# Shaping a Minibinder for an MmcQ-like Protein

Our target is an MmcQ-like protein from Actinomycetota, possibly a single domain of it: MTRDLLVQICLEQPEAIEDFPFGEHVSVFKVGGKMFALLPFGSDVVSVTVKCDPGKAESLRQKYSAVRASNFHKKHWNRVFLDGSIPLKEIQEWIEDSYDLVVDNLPKTLRSRLQQEIRDLGD

We start from a 64-residue helical minibinder: PIPFLSKKEIKKVMPEIKKFILDLMGEENEEDLEDMGIDEALDEEDGEFMLNVLNAAYRNILAQ

This is the structural model for those sequences.
């Protein structure tokens, strides 16, 4: 199912873990203790919430009706509804971008190690 | 056991919950509090879902 594919994409990111800080009905995917994706269970339309640069986040919200500002942070995070209007490949790229943004903001030692691991996976 | 808090009770501890959420999201500045819409979400269409989310977050805060 589409939700399971998104879970797979999230867990494929280096050192990603799944956690439930908001209860059993919402998956939160973390790296270095920080969230890069949020994935609710049991909704009629699968959605994923991801971090995005503010300018790009606003542009995506204007381009796609299925992209909305997140209630958790309206400027830096988008909630993306998988209603069929957006190719899964683009949504996968947005999850990967969110992961990279979160890693970029981690403490230096952890950031440097993860960025090297990401470069190694890219080859 | 920690009791489930009502909307009114959650609002009293909302500042602590907001800081927990922002820290989890890696948003370092307190000015990011202005960009959170959880107060509005709690009172509107997804109020029950958001109430559950905020209660779970608060339980995590208390368990630390």
């Amino acid at each position: 199912m589409t939700r399971d594919l998104l879970v797979q994409i999230c867990l494929e990111q280096p050192e990603a873990i799944e956690d439930f800080p908001f209860g059993e009905h919402v998956s939160v995917f973390k790296v270095g203790g920080k969230m890069f994706a949020l994935l609710p269970f049991g909704s009629d339309v699968v959605s994923v919430t991801v971090k995005c640069d503010p300018g790009k986040a606003e542009s995506l919200r204007q381009k796609y009706s299925a992209v909305r500002a997140s209630n958790f942070h309206k400027k830096h995070w988008n909630r993306v509804f998988l209603d069929g209007s957006i190719p899964l490949k683009e949504i996968q790229e947005w999850i990967e971008d969110s992961y990279d943004l979160v890693v970029d903001n981690l403490p230096k030692t952890l950031r440097s190690r993860l960025q090297q691991e990401i470069r190694d996976l890219g080859d | 056991p920690i009791p489930f808090l009502s909307k009114k009770e959650i609002k009293k501890v909302m500042p602590e919950i907001k800081k927990f959420i922002l820290d989890l999201m890696g948003e370092e500045n307190e000015e990011d509090l202005e960009d959170m819409g959880i107060d509005e979400a709690l009172d509107e269409e997804d109020g029950e879902f958001m109430l559950n989310v905020l209660n779970a977050a608060y339980r995590n805060i208390l368990a630390q």

The site spans two target loops, one bearing Pro21 and Phe22, the other running from Asn71 to His76, along with neighboring strands. It offers aromatic rings and several positive charges.

Every structure and outcome here comes from computation, with nothing measured at the bench. Each mutant is built on the best design so far, which we call the reference. Swaps are always in the binder, and their contact partners are always in the target.

## 1. Phe20 to Met, Asp23 to Gly, Ala57 to Pro

Phe20 and Ala57 rest on target Pro21 and Phe22 respectively, while Asp23 forms a salt bridge with Lys34. When these swaps enter the reference, predicted binding is greatly weakened. The bridge and position 20's contact vanish. Glycine and proline may also destabilize their helices, though we cannot separate the causes.

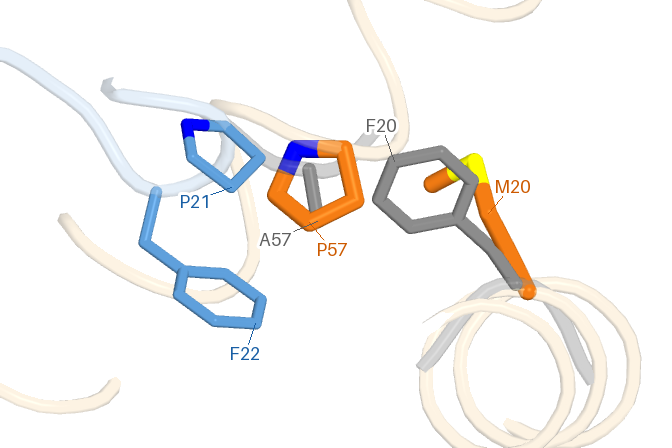
Ala57 to Pro and Phe20 to Met near target Pro21 and Phe22, with old side chains gray, new ones orange and target residues blue. In every panel, a dashed line is a polar contact in that particular model; the discussion ignores those that don't recur across predictions.

## 2. Ile38 to Val, Met50 to Ser

Both original residues lean on target Phe72, and Ile38 shares a backbone hydrogen bond with Asn71. Should these swaps be adopted, we expect the target to be held more weakly. Those contacts fade, although binder Glu48 gains hydrogen bonds nearby. The smaller side chains probably leave Phe72 poorly covered.

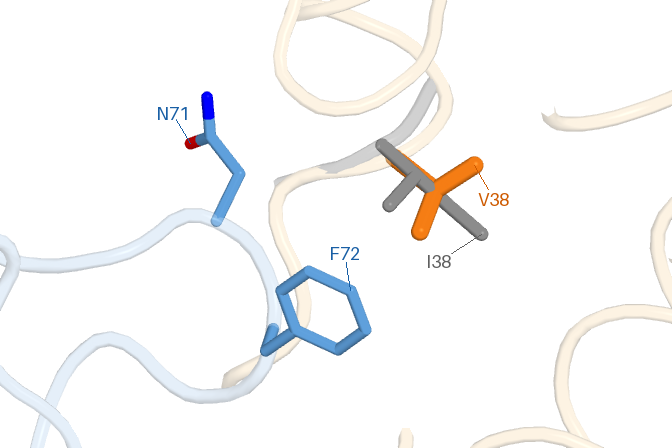
Ile38 to Val beside target Asn71 and Phe72.

## 3. Phe20 to Tyr, Glu27 to His, Ile38 to Leu

Phe20 touches target Pro21, Glu27 engages Lys51, His73, His76 and Trp77, and Ile38 meets Asn71 and Phe72. Carrying these swaps, the modelled complex appears more stable, so this mutant becomes the reference. His27 retains both histidines and the Trp77 hydrogen bond but loses the Lys51 salt bridge, while Tyr20 and Leu38 only graze the target. These contacts do not explain the gain.

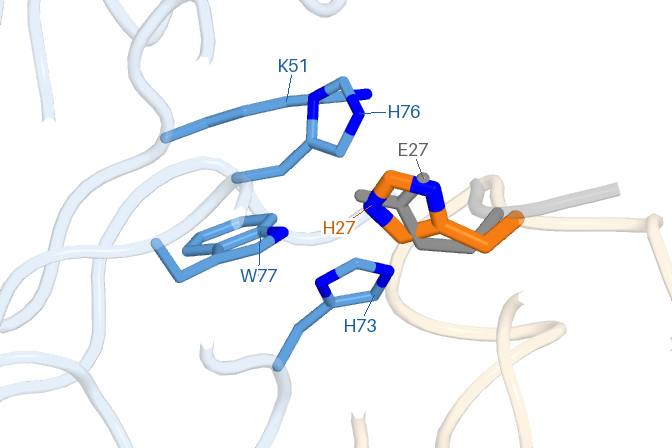
Glu27 to His among target Lys51, His73, His76 and Trp77.

## 4. Leu24 to Tyr, Gly26 to Ala

Leu24 nestles against target Pro21, Phe22 and Lys30, and Gly26's backbone hydrogen-bonds to Asn105. Relative to the reference, computed binding deteriorates. Tyr24 keeps leucine's partners, while Ala26 exchanges the hydrogen bond for contact with Lys34. That exchange, or tyrosine's bulk, may be the cost.

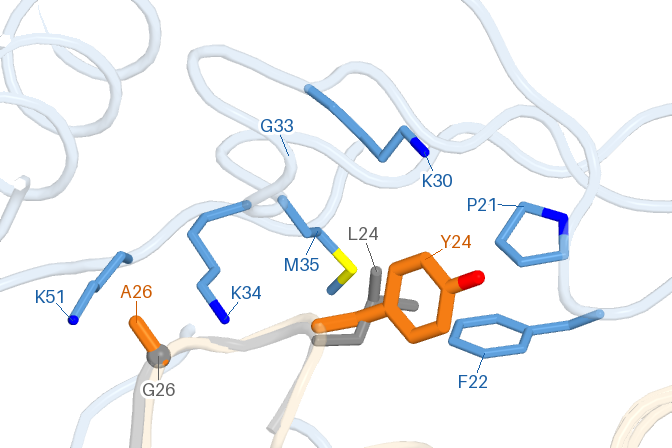
Leu24 to Tyr and Gly26 to Ala near target Pro21, Phe22, Lys30 and Lys34.

## 5. Leu22 to Met, Leu24 to Phe, Met50 to Ile

Leu22 brushes target His73, Met50 brushes Phe72, and Leu24 sits against Pro21, Phe22 and Lys30. When these swaps are introduced, predicted binding is weakened. Met22 settles onto His73 and Phe24 keeps leucine's contacts, but Ile50 disengages and binder Gly26 loses its hydrogen bond. Perhaps a ring at position 24 displaces the adjoining loop.

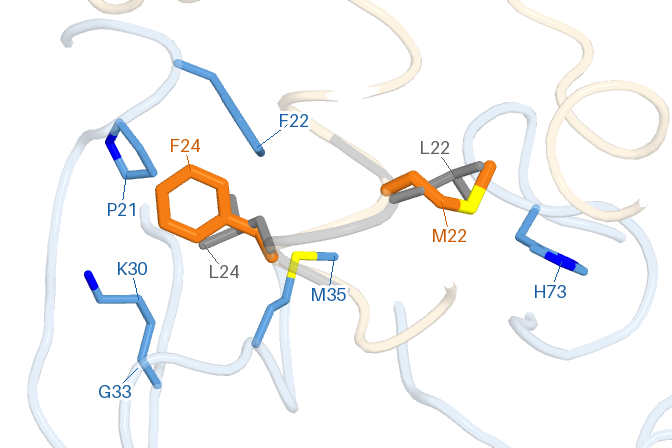
Leu24 to Phe and Leu22 to Met near target Pro21, Phe22, Lys30 and His73.

## 6. Phe49 to Leu, Met50 to Phe

Phe49 lies against target Val26, and Met50 just reaches Phe72. Should we adopt this pair, the predicted grip will be weaker. Phe50 now presses against Phe72, but Leu49 finds no lasting partner. The loss at position 49 may outweigh the added packing.

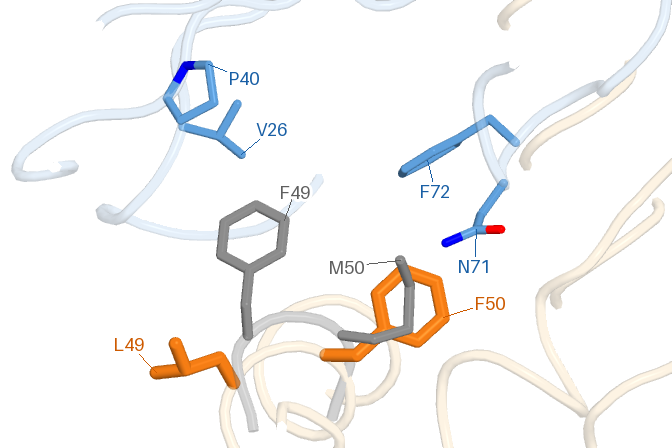
Met50 to Phe and Phe49 to Leu with target Val26, Pro40, Asn71 and Phe72.

## 7. His27 to Glu, Asp32 to Leu, Leu38 to Ser

His27 contacts target His73, His76 and Trp77, Asp32 hydrogen-bonds to His73, and Leu38 skims Asn71 and Phe72. With these swaps, the modelled complex appears far less stable. Glu27 regains only the Lys51 bridge, Leu32 touches His73 without a hydrogen bond, and Ser38 lets go. Loosening this target loop at several points probably accounts for the drop.

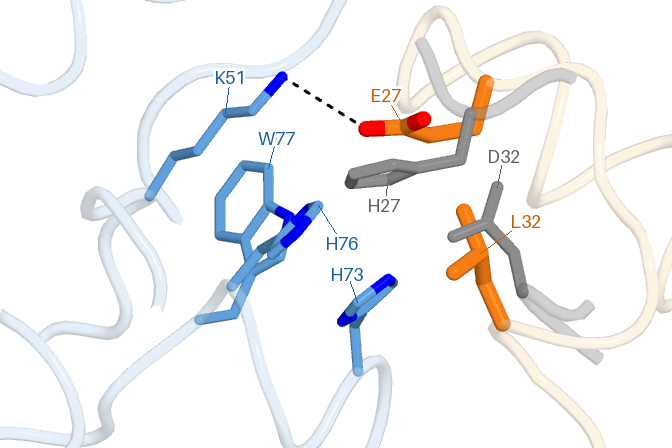
His27 to Glu and Asp32 to Leu among target Lys51, His73, His76 and Trp77.

## 8. Asp35 to Gln, Ala56 to Thr

Asp35 forms a salt bridge with target Lys75 and a backbone hydrogen bond with Lys74, while Ala56 touches Phe22. Computed binding persists essentially unchanged, and we keep the reference. Gln35 loses the bridge but retains the backbone bond, and Thr56 adds target Gly23. The charge at position 35 seems dispensable.

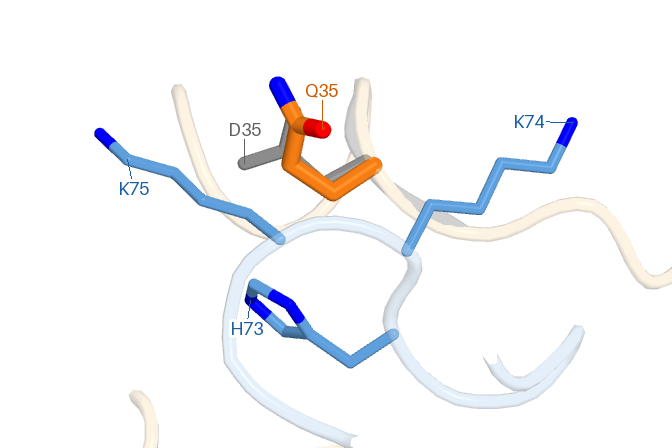
Asp35 to Gln beside target His73, Lys74 and Lys75.

## 9. Gly37 to Asp, Asp46 to Glu

Both positions lie in loops, where Gly37 bonds to the backbone of target Asn71 and Asp46 scarcely reaches Arg79. When these swaps are introduced, predicted binding is improved, and both carry forward. Asp37 keeps the backbone bond, rests against Asn71 and forms a salt bridge with Lys74. The longer Glu46 forms another with Arg79. Charge pairing likely helps, though neither swap is tested alone.

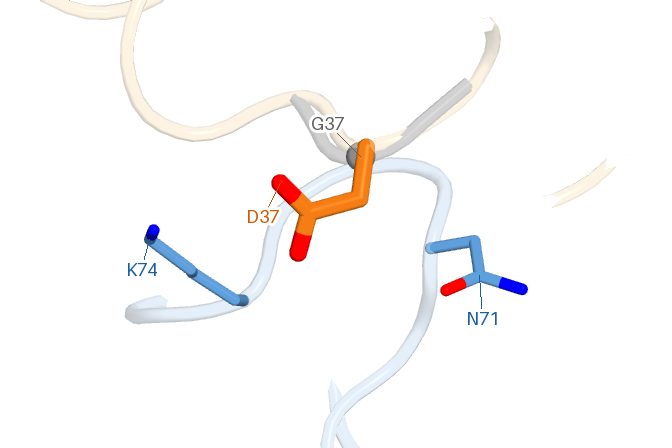
Gly37 to Asp beside target Asn71 and Lys74.

## 10. Asp23 to Lys, Glu34 to Met

Asp23 pairs with target Lys34, and Glu34 grazes Lys74. Should these swaps be adopted, we expect the target to be held about equally tightly, so the reference stays. Lys23 loses the salt bridge but keeps its backbone hydrogen bond, and Met34 remains peripheral. This suggests that losing the bridge was not the first mutant's main problem.

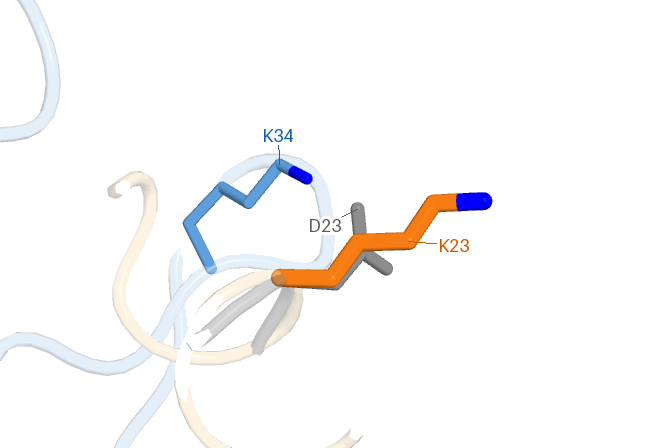
Asp23 to Lys beside target Lys34.

## 11. Gly26 to Val, Leu38 to Pro

Gly26 hydrogen-bonds to target Asn105, and Leu38 now rests on Asn71 and Phe72. Carrying this pair, the modelled complex appears much less stable. Val26 touches several residues but lacks the hydrogen bond, while Pro38 largely withdraws. A branched side chain may distort the loop, and proline may disturb packing around Phe72.

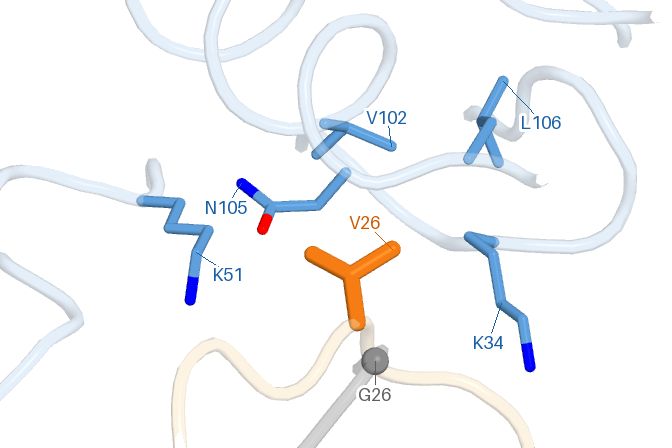
Gly26 to Val among target Lys34, Lys51, Val102 and Asn105.

## 12. Met50 to Leu, Ala57 to Gly

From the fourth helix, Met50 meets target Phe72 and Ala57 meets Phe22. Relative to the reference, predicted binding deteriorates. Both replacements make only glancing contact, plausibly because they are too short to cover the rings.

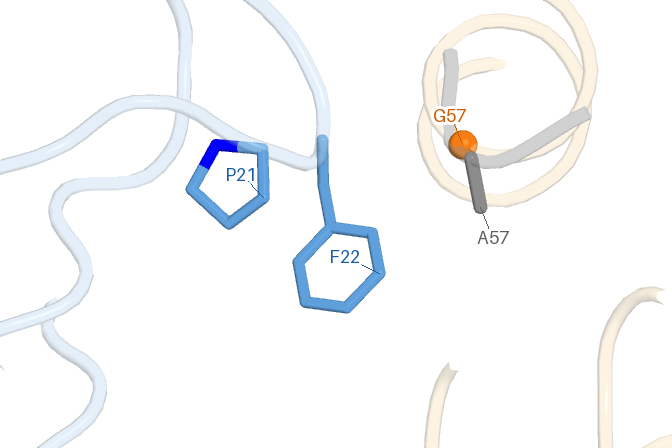
Ala57 to Gly near target Pro21 and Phe22.

## 13. Leu24 to Ile, Ala56 to Leu, Ala57 to Ser

All three original residues border target Phe22. When they are replaced, computed binding is left essentially unchanged, and the reference stands. Ile24 retains Phe22 but loses Lys30, Leu56 shifts to Gly23, and Ser57 hardly engages. Binder Tyr20 gains contacts with Pro21 and Phe22, which may compensate.

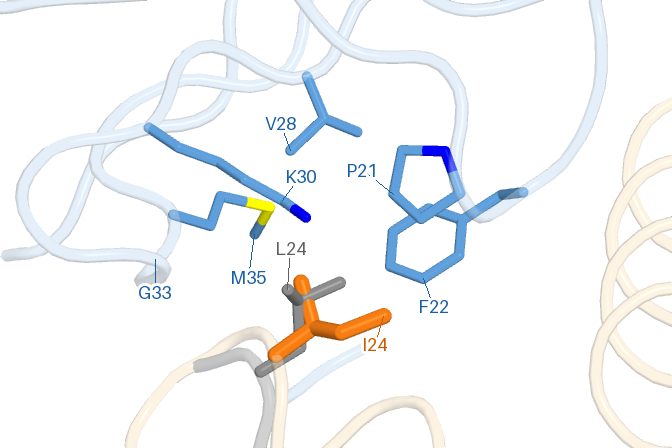
Leu24 to Ile among target Pro21, Phe22, Lys30 and Met35.

## 14. Met25 to Leu, Asp37 to Phe, Ala56 to Leu

Met25 sits among target Met35, Phe72 and Trp77, Asp37 holds Asn71 and Lys74, and Ala56 touches Phe22. Should we adopt these swaps, the predicted hold will be far weaker. Both leucines keep their predecessors' partners, but Phe37 loses the backbone bond and salt bridge. That makes position 37 the leading suspect.

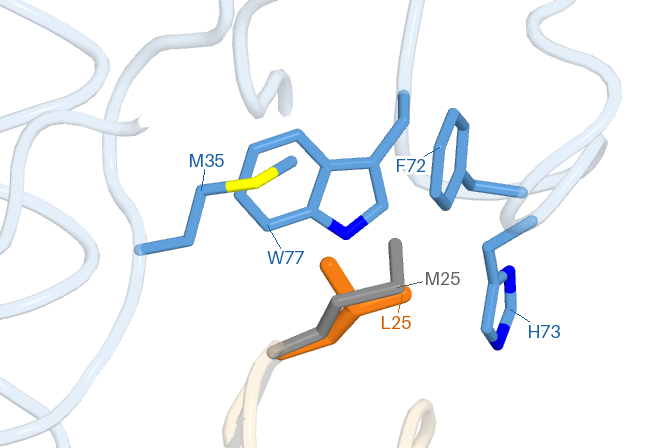
Met25 to Leu among target Met35, Phe72, His73 and Trp77.

## 15. Tyr20 to Val, Met25 to Ile, Ala41 to Gly

Tyr20 skims target Pro21 and Phe22, Met25 contacts Met35, Phe72 and Trp77, and Ala41 meets Asn71. With these swaps, the modelled complex appears far less stable. Val20 disengages, Ile25 trades Phe72 for His73, and Gly41 scarcely reaches Asn71. Binder Asp37 also loses its bridge. Poorer packing and less stable helices could both contribute.

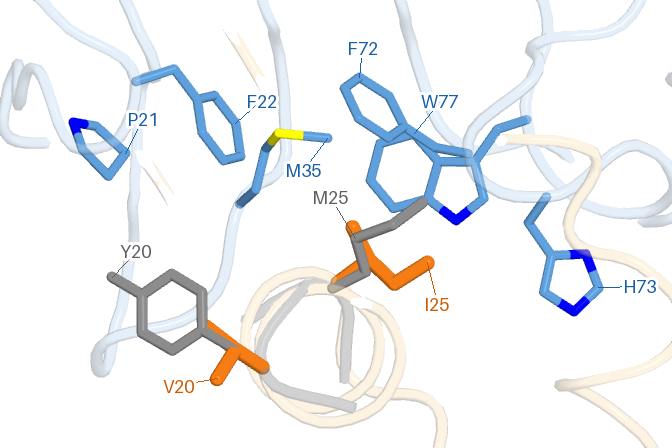
Met25 to Ile and Tyr20 to Val near target Pro21, Phe22, Met35, Phe72 and Trp77.

## 16. Asp32 to Glu, Asp35 to Pro, Asp37 to Gly

These aspartates engage target His73, Lys75 and Lys74 respectively. Against the reference, computed binding deteriorates. Glu32 loses His73, while Pro35 and Gly37 keep their backbone bonds without the salt bridges. Backbone pairing apparently cannot make up for these combined losses.

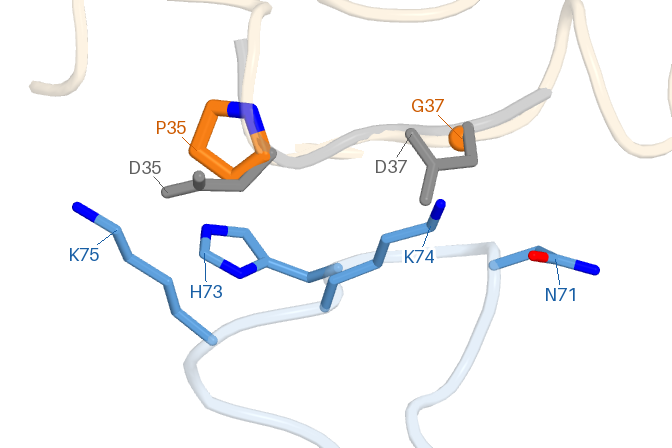
Asp35 to Pro and Asp37 to Gly along target Asn71, His73, Lys74 and Lys75.

## 17. Glu34 to Tyr, Asp35 to Glu

Glu34 brushes target Lys74, and Asp35 pairs with Lys75. When these swaps are made, predicted binding stays about the same, so we retain the reference. Tyr34 remains marginal, and Glu35 keeps the backbone bond to Lys74 without the Lys75 bridge. Again, that bridge looks optional.

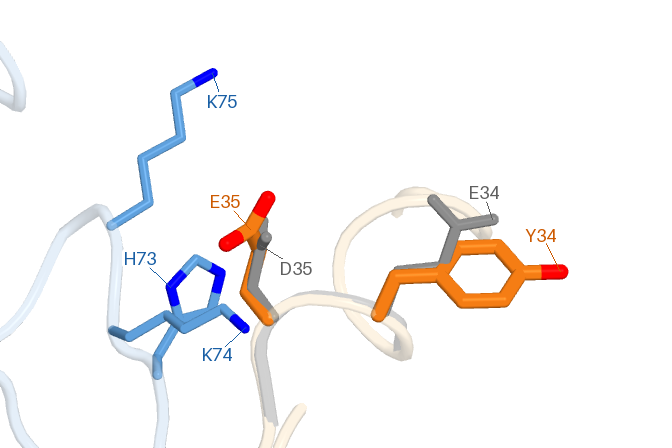
Asp35 to Glu and Glu34 to Tyr beside target His73, Lys74 and Lys75.

## 18. Asp32 to Arg, Phe49 to Glu, Ala56 to Gly

Asp32 bonds to target His73, Phe49 covers Val26 and Pro40, and Ala56 meets Phe22. Should these swaps be adopted, we expect a weaker hold. Arg32 detaches and Gly56 makes only faint contact. Glu49 pairs with Arg79, but binder Glu46 loses that same partner, so packing seems to be surrendered for little return.

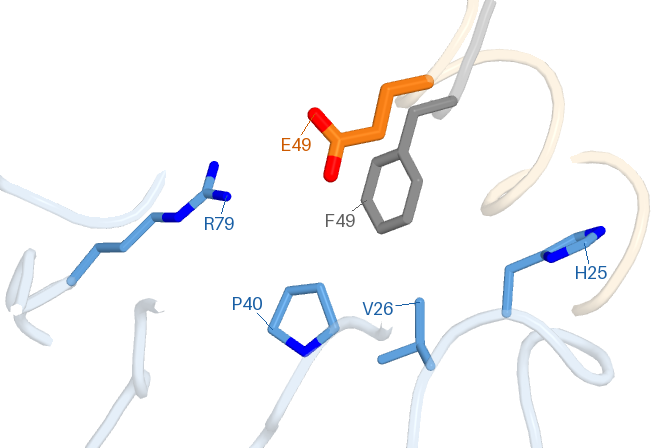
Phe49 to Glu near target His25, Val26, Pro40 and Arg79.

## What this target wants

The best predicted binder is mutant 9, carrying Tyr20, His27, Asp37, Leu38 and Glu46: PIPFLSKKEIKKVMPEIKKYILDLMGHENEEDLEDMDLDEALDEEEGEFMLNVLNAAYRNILAQ

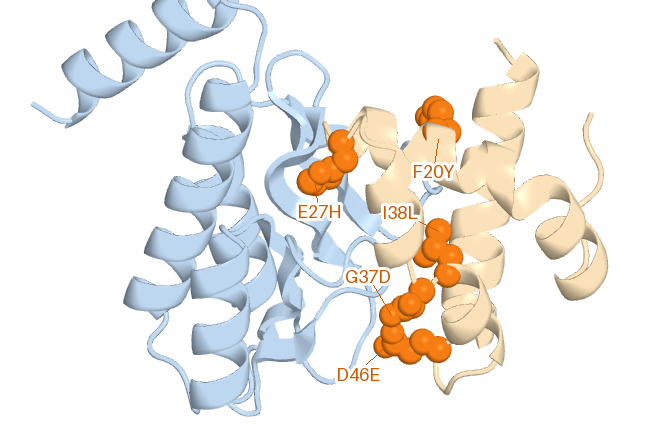
The final complex, with the target pale blue, the binder pale orange and side chains that differ from the start as orange spheres.

Because the swaps come in groups, our lessons about single positions are inferences. The predictions favor hydrophobic cover for target Phe22 and Phe72, supplied by binder Ile21, an aliphatic residue at 24, methionines at 25 and 50, Leu38 and the small residues of the fourth helix. They also favor binder Phe49 against target Val26 and Pro40.

Around that core, they favor acidic side chains at binder positions 37 and 46, facing target Lys74 and Arg79, with Asp32 and His27 beside target His73 and glycine at 26. Binder positions 23, 34 and 35 appear more forgiving, with the backbone bonds at 23 and 35 surviving changes of charge.

The predictions disfavor mutants with rings at 24, side chains at 26, proline or glycine introduced into helices, or shortened side chains around target Phe72.